Designing a minibinder against a TPM domain-containing protein

The target is a TPM domain-containing protein from the Bacteroidota/Chlorobiota group.

Target sequence, possibly a single domain: MTQKFLAKYLNDNDLKRIEEKISWVESKTSGEIKLCIKVTRGIYEDTLSPREIAVSEFFNLGMQNTKDRTGILIFILFDERKYEIIADEGIYEKIPEEKWRYVKEIIVNNFRNGNYCDGIIDVINEMGNMLIKEFPADGVNPDELSNEVVVK

Starting binder sequence: MSRLERMLALIIEQFREQERELRRSSSSSSYSLEPYDIRVPPADDDGNLSLGDNSPLIRILVLSFDWSQ

Every structure and binding outcome here comes from a computed prediction of the interface, not from measurement.

1. Q: With the starting binder as the reference, how do the replacements Tyr36Thr, Ile60Leu, Val62Trp and Asp66Arg fare? A: The design comes out far behind in the prediction. It has no reliable modelled placement, so only the old contacts offer clues. Tryptophan may not fit where Val62 meets target Arg51 and Ile86, and arginine may repel target Lys82, the salt-bridge partner of Asp66.

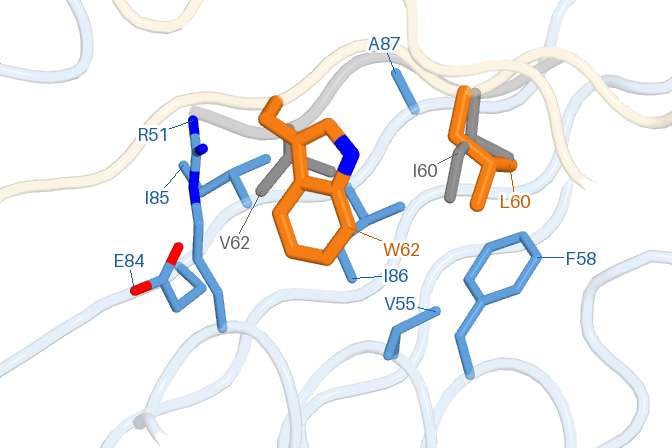
Ile60Leu and Val62Trp near target Arg51, Phe58 and Ile86, with old side chains gray, new ones orange and target residues blue. These views use one predicted model apiece and draw its polar contacts as dashes; the description keeps to bonds found in a majority of the models.

2. Q: What happens with Ile12Tyr, Ile38Val and Ile60Gln? A: This step lands far behind in the prediction, again without a trustworthy placement. In the reference, Ile60 on the binder's second strand rests against target Phe58 and Ile86, a nonpolar patch that probably suits glutamine poorly. The bulkier helix residue at 12 and the shorter first-strand residue at 38 may also contribute.

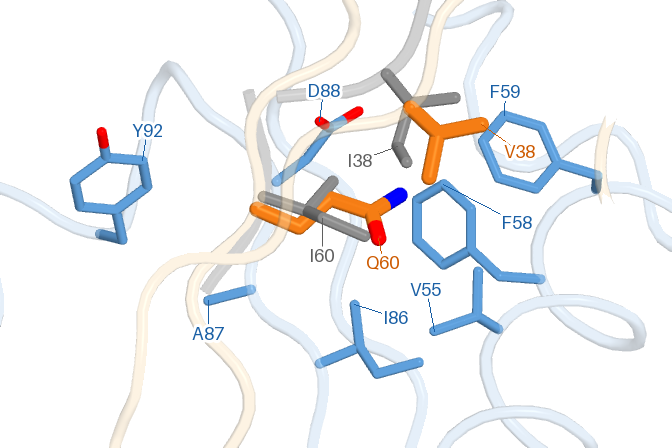
Ile60Gln and Ile38Val beside target Phe58, Phe59 and Ile86.

3. Q: How do Phe15Asp, Arg16Met and Ser32Trp compare with the reference? A: The prediction puts them far behind. On the binder's helix, Phe15 covers target Arg51, Glu52 and Val55, whereas aspartate finds no lasting contact. Met16 reaches that patch but gives up arginine's salt bridge to target Glu52 and hydrogen bond to the target's Thr47 backbone. These losses probably outweigh Trp32 settling against target Arg51.

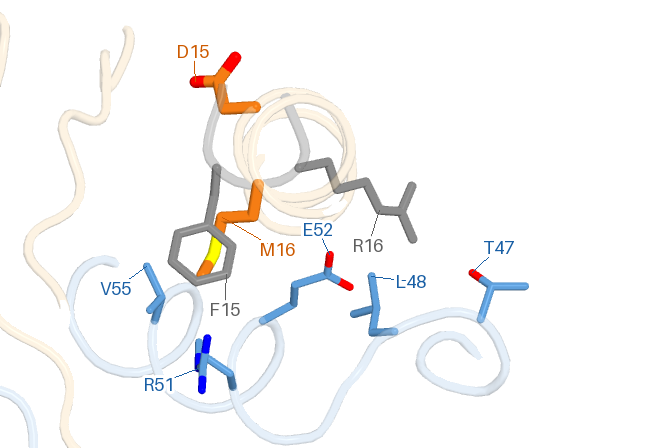
Arg16Met and Phe15Asp with target Thr47, Arg51, Glu52 and Val55.

4. Q: What follows from Leu4Ala, Ile11Leu, Phe15Arg and Leu63Phe? A: The design comes out behind in the prediction. Binder Arg15 trades the ring's packing for a positive charge near target Arg51, a likely penalty. On the second strand, Phe63 keeps leucine's contacts with target Ile85 and Trp100 and extends to Val103, Lys104 and Ile107, but its own effect cannot be separated.

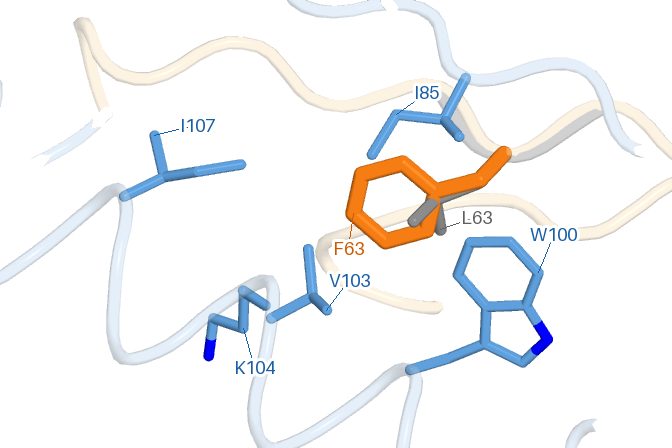
Leu63Phe among target Ile85, Trp100, Val103, Lys104 and Ile107.

5. Q: Where do Phe15Ala, Val40Leu, Leu57Met and Arg59Tyr leave the binder? A: It falls far behind in the prediction. Ala15 only grazes target Glu52 and Val55, and binder Glu19 loses its salt bridge to target Arg51, suggesting a less securely seated helix. Binder Leu40 still meets target Phe59, Met57 has no stable partner, and Tyr59 adds contact with target Tyr92.

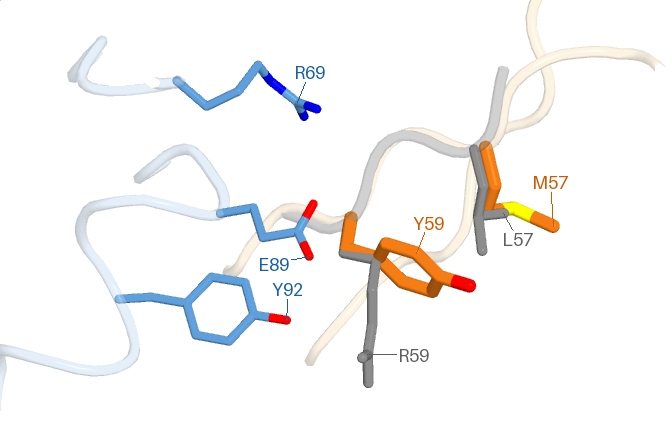
Arg59Tyr and Leu57Met near target Arg69, Glu89 and Tyr92.

6. Q: What is the effect of Ile12Lys, Ile60Leu, Leu63Trp and Phe65Leu? A: Together they come out behind in the prediction. Binder Lys12 leaves target Glu52, Val55 and Ser56 for Leu48 and a hydrogen bond to Thr47. Binder Leu60 and Trp63 spread over more surface, while Leu65 exchanges packing against target Tyr83 and Val108 for Ile107. Broader contact need not mean a better fit, though no single cause stands out.

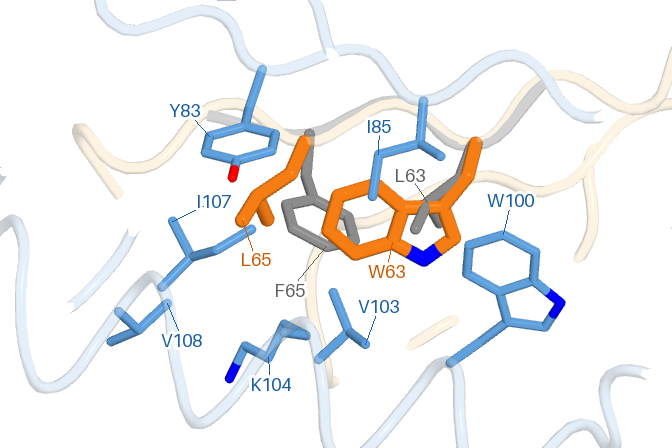
Leu63Trp and Phe65Leu with target Tyr83, Trp100, Lys104 and Ile107.

7. Q: How does the binder respond to Leu4Val, Leu8Tyr, Ile12Pro and Glu19Lys in its helix? A: The prediction places it behind. Leu8 lies against target Ser56, Phe59 and Asn60; tyrosine keeps only Ser56 of these and hydrogen-bonds to target Glu45 and Glu57. Lys19 forfeits the salt bridge to target Arg51. Proline, which lacks a backbone amide hydrogen, may also distort the helix.

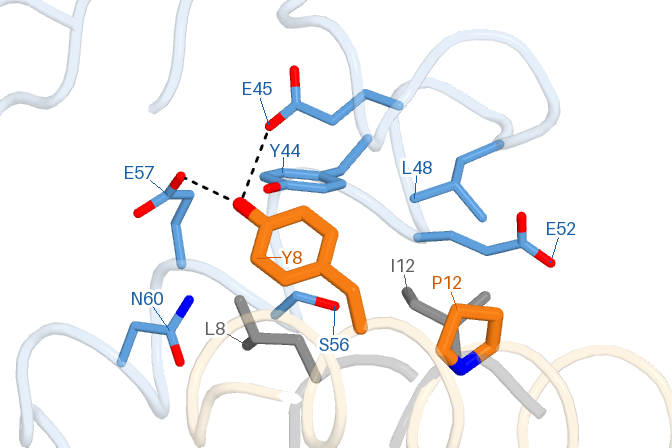
Leu8Tyr and Ile12Pro near target Glu45, Leu48, Glu52 and Ser56, with the old binder laid onto the new pose.

8. Q: What do Ile11Pro, Phe15Met, Tyr31Phe and Leu57Glu do? A: This combination finishes behind in the prediction. Each new side chain keeps its predecessor's partners, so those contacts do not explain the result. Proline within the helix is a plausible cost, and elsewhere binder Leu63 loses its packing against target Ile85.

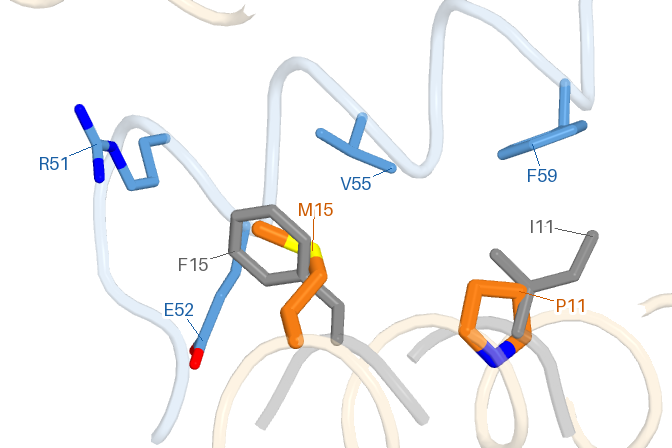
Phe15Met and Ile11Pro beside target Arg51, Glu52, Val55 and Phe59.

9. Q: How do Tyr36Phe, Leu61Met and Phe65Val fare? A: They come out ahead in the prediction, and all three carry forward into the new reference. On the first strand, Phe36 rests against target Arg51, which tyrosine only brushes, while binder Ser32 gains a hydrogen bond and Glu34 a salt bridge to that arginine. Met61 retains contact with target Tyr92 and Trp100. Val65 keeps the backbone bond to target Tyr83, but its side chain shifts from target Tyr83 and Val108 to Ile107, still touching Lys104. Closer engagement of the arginine may help, although the credit belongs to the group.

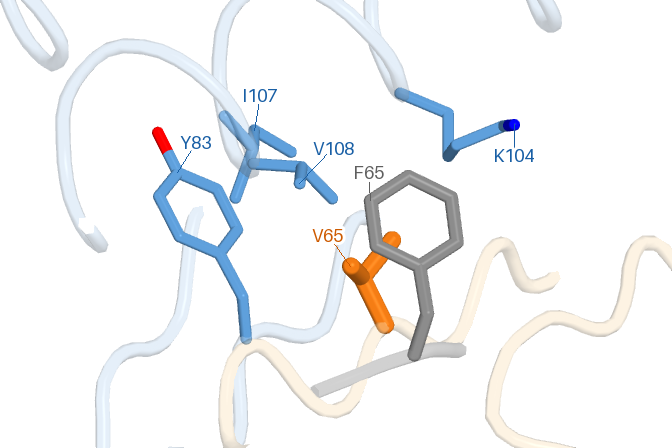
Phe65Val with target Tyr83, Lys104, Ile107 and Val108.

10. Q: What happens when this reference receives Leu8Met, Leu57Ile and Val62Tyr? A: It drops far behind in the prediction. Binder positions 8 and 57 keep their partners, which points tentatively to position 62. Tyrosine hydrogen-bonds to target Arg51 but loses valine's contact with target Ile86. As with tryptophan in step 1, a large ring may be too bulky here.

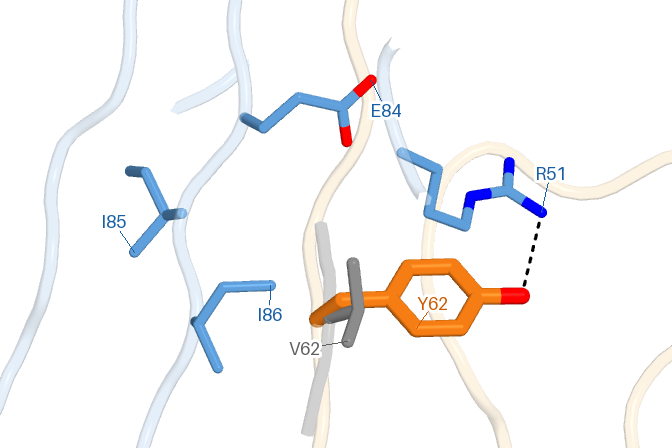
Val62Tyr near target Arg51, Glu84 and Ile86.

11. Q: Where do Leu4Tyr, Arg59Glu and Gln69Lys place the design? A: It comes out behind in the prediction. In the reference, binder Arg59 forms a salt bridge with target Glu89. Glutamate keeps the backbone pairing but brings negative charge close to target Glu89 and Glu93. Repulsion probably outweighs the new hydrogen bonds from Tyr4 to the target backbone at Phe59 and Asn60. Binder position 69 remains marginal.

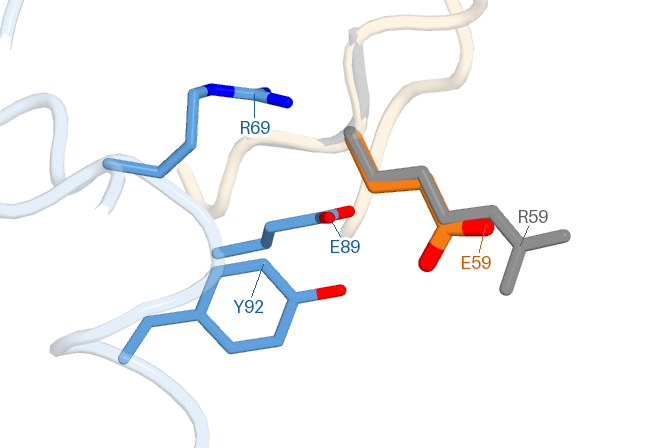
Arg59Glu beside target Arg69, Glu89 and Tyr92.

12. Q: What results from Leu8Gln, Glu19Val and Leu57Glu? A: The prediction leaves this step behind the reference. Gln8 hydrogen-bonds to target Ser56 but surrenders leucine's packing across target Ser56, Phe59 and Asn60. Val19 cannot form the salt bridge to target Arg51. Either loss could loosen the helix, while position 57 has little contact to lose.

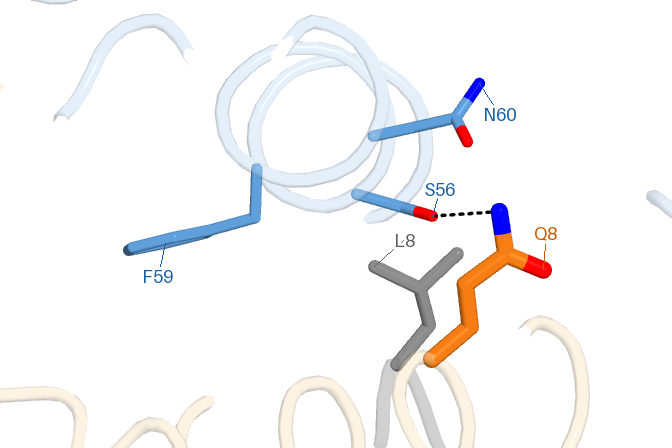
Leu8Gln with target Ser56, Phe59 and Asn60.

13. Q: How do Ile11Lys, Glu34Lys and Ile60Phe compare? A: They end up far behind in the prediction. Reversing the charge at binder position 34 removes a salt bridge to target Arg51, and Lys11 sets a charged residue against target Phe59. Binder Phe60 keeps target Ile86 but trades Phe58 for Val55 and Phe59. Its ring may crowd the binder's helix, since Leu8 loses contact with target Phe59 and Asn60.

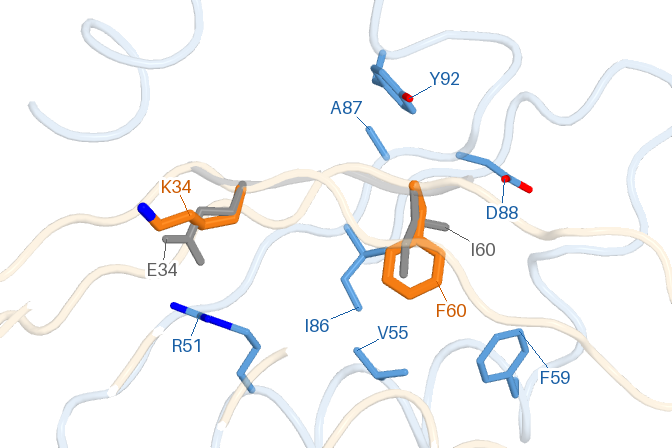
Ile60Phe and Glu34Lys near target Arg51, Val55, Phe59 and Ile86.

14. Q: What is the effect of Phe36Ala, Val40Ile and Ile60Val? A: The design falls behind in the prediction. Ala36 no longer reaches target Arg51, and binder Glu34 loses its salt bridge there too. Ile40 still touches target Phe59, and Val60 still meets target Phe58 and Ile86, so uncovering the arginine is a reasonable but unproven explanation.

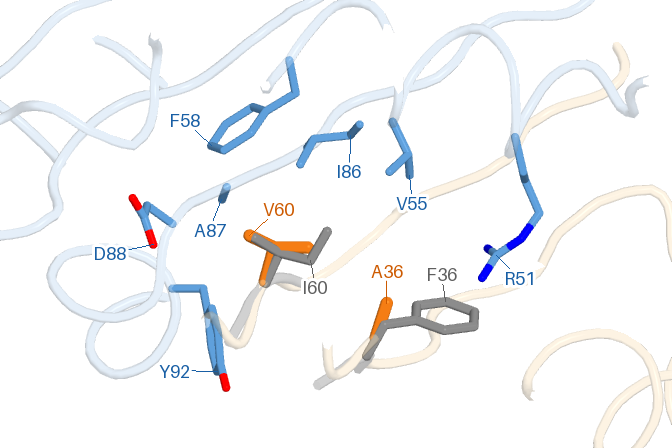
Ile60Val and Phe36Ala with target Arg51, Phe58, Ile86 and Asp88.

15. Q: What follows from Leu8Ala, Glu19Ala, Tyr31Val and Ile38Glu? A: This step comes out far behind in the prediction. Ala8 and Glu38 both lose contact with target Phe59, and Ala19 gives up the salt bridge to target Arg51. Val31 stays against target Lys104. Stripping nonpolar cover from the phenylalanine while removing a charge pair probably accounts for much of the decline.

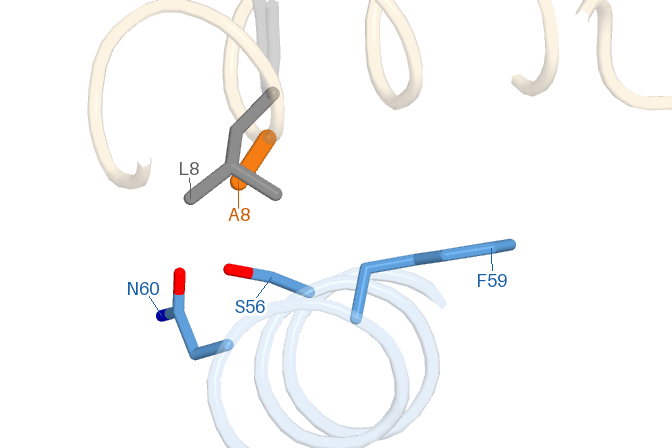
Leu8Ala beside target Ser56, Phe59 and Asn60.

16. Q: What do Phe15Val, Ser26Thr, Tyr31Trp and Ile58Val do? A: The prediction puts them ahead, and all four pass into the reference. Val15 keeps contact with target Glu52 and Val55 while binder Glu19 gains packing against target Arg51, so a ring at 15 appears dispensable. Trp31 reaches target Arg101 as well as Lys104, and its broad ring may suit these long, positive side chains. Val58 retains target Phe59, Gln64 and Arg69, and loop residue Thr26 has no lasting contact. The gain comes despite losing the salt bridge from binder Glu34, and no replacement can be credited alone.

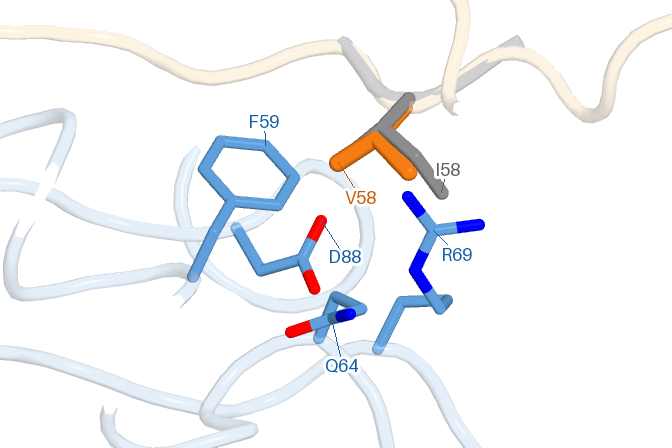
Ile58Val with target Phe59, Gln64, Arg69 and Asp88.

The best design overall combines steps 9 and 16 and comes out far ahead of the start in the prediction: MSRLERMLALIIEQVREQERELRRSTSSSSWSLEPFDIRVPPADDDGNLSLGDNSPLVRIMVLSVDWSQ

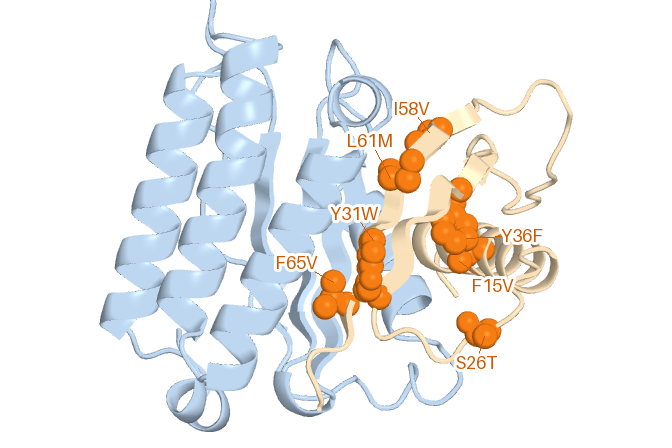
The whole final complex, with the target pale blue, the binder pale orange and side chains that differ from the start as orange spheres.

The predictions favor a binder strand whose backbone pairs with target Arg81, Tyr83, Ile85, Ala87 and Glu89. Because replacements come in groups, side-chain preferences are inferences. Along this stretch, the favored design sets compact Ile60 and Val62 against target Ile86, nonpolar Met61 and Leu63 against target Trp100, and Val65 against target Ile107. Binder Arg59 and Asp66 complement target Glu89 and Lys82. Binder Trp67, never varied, nestles among target Ile76, Phe78, Tyr83 and Phe111.

Beyond that strand, the predictions favor nonpolar cover for target Phe59 from binder positions 8, 11, 38, 40 and 58, and for target Val55 from binder Val15. Binder Arg16 pairs with target Glu52, binder Glu19, Ser32 and Phe36 surround target Arg51, and an aromatic residue at binder position 31 lies against target Lys104. They disfavor combinations that put proline in the helix, charge or alanine at 15, large rings at 60 or 62, or acid at binder position 59, and those that uncover target Phe59 or Arg51.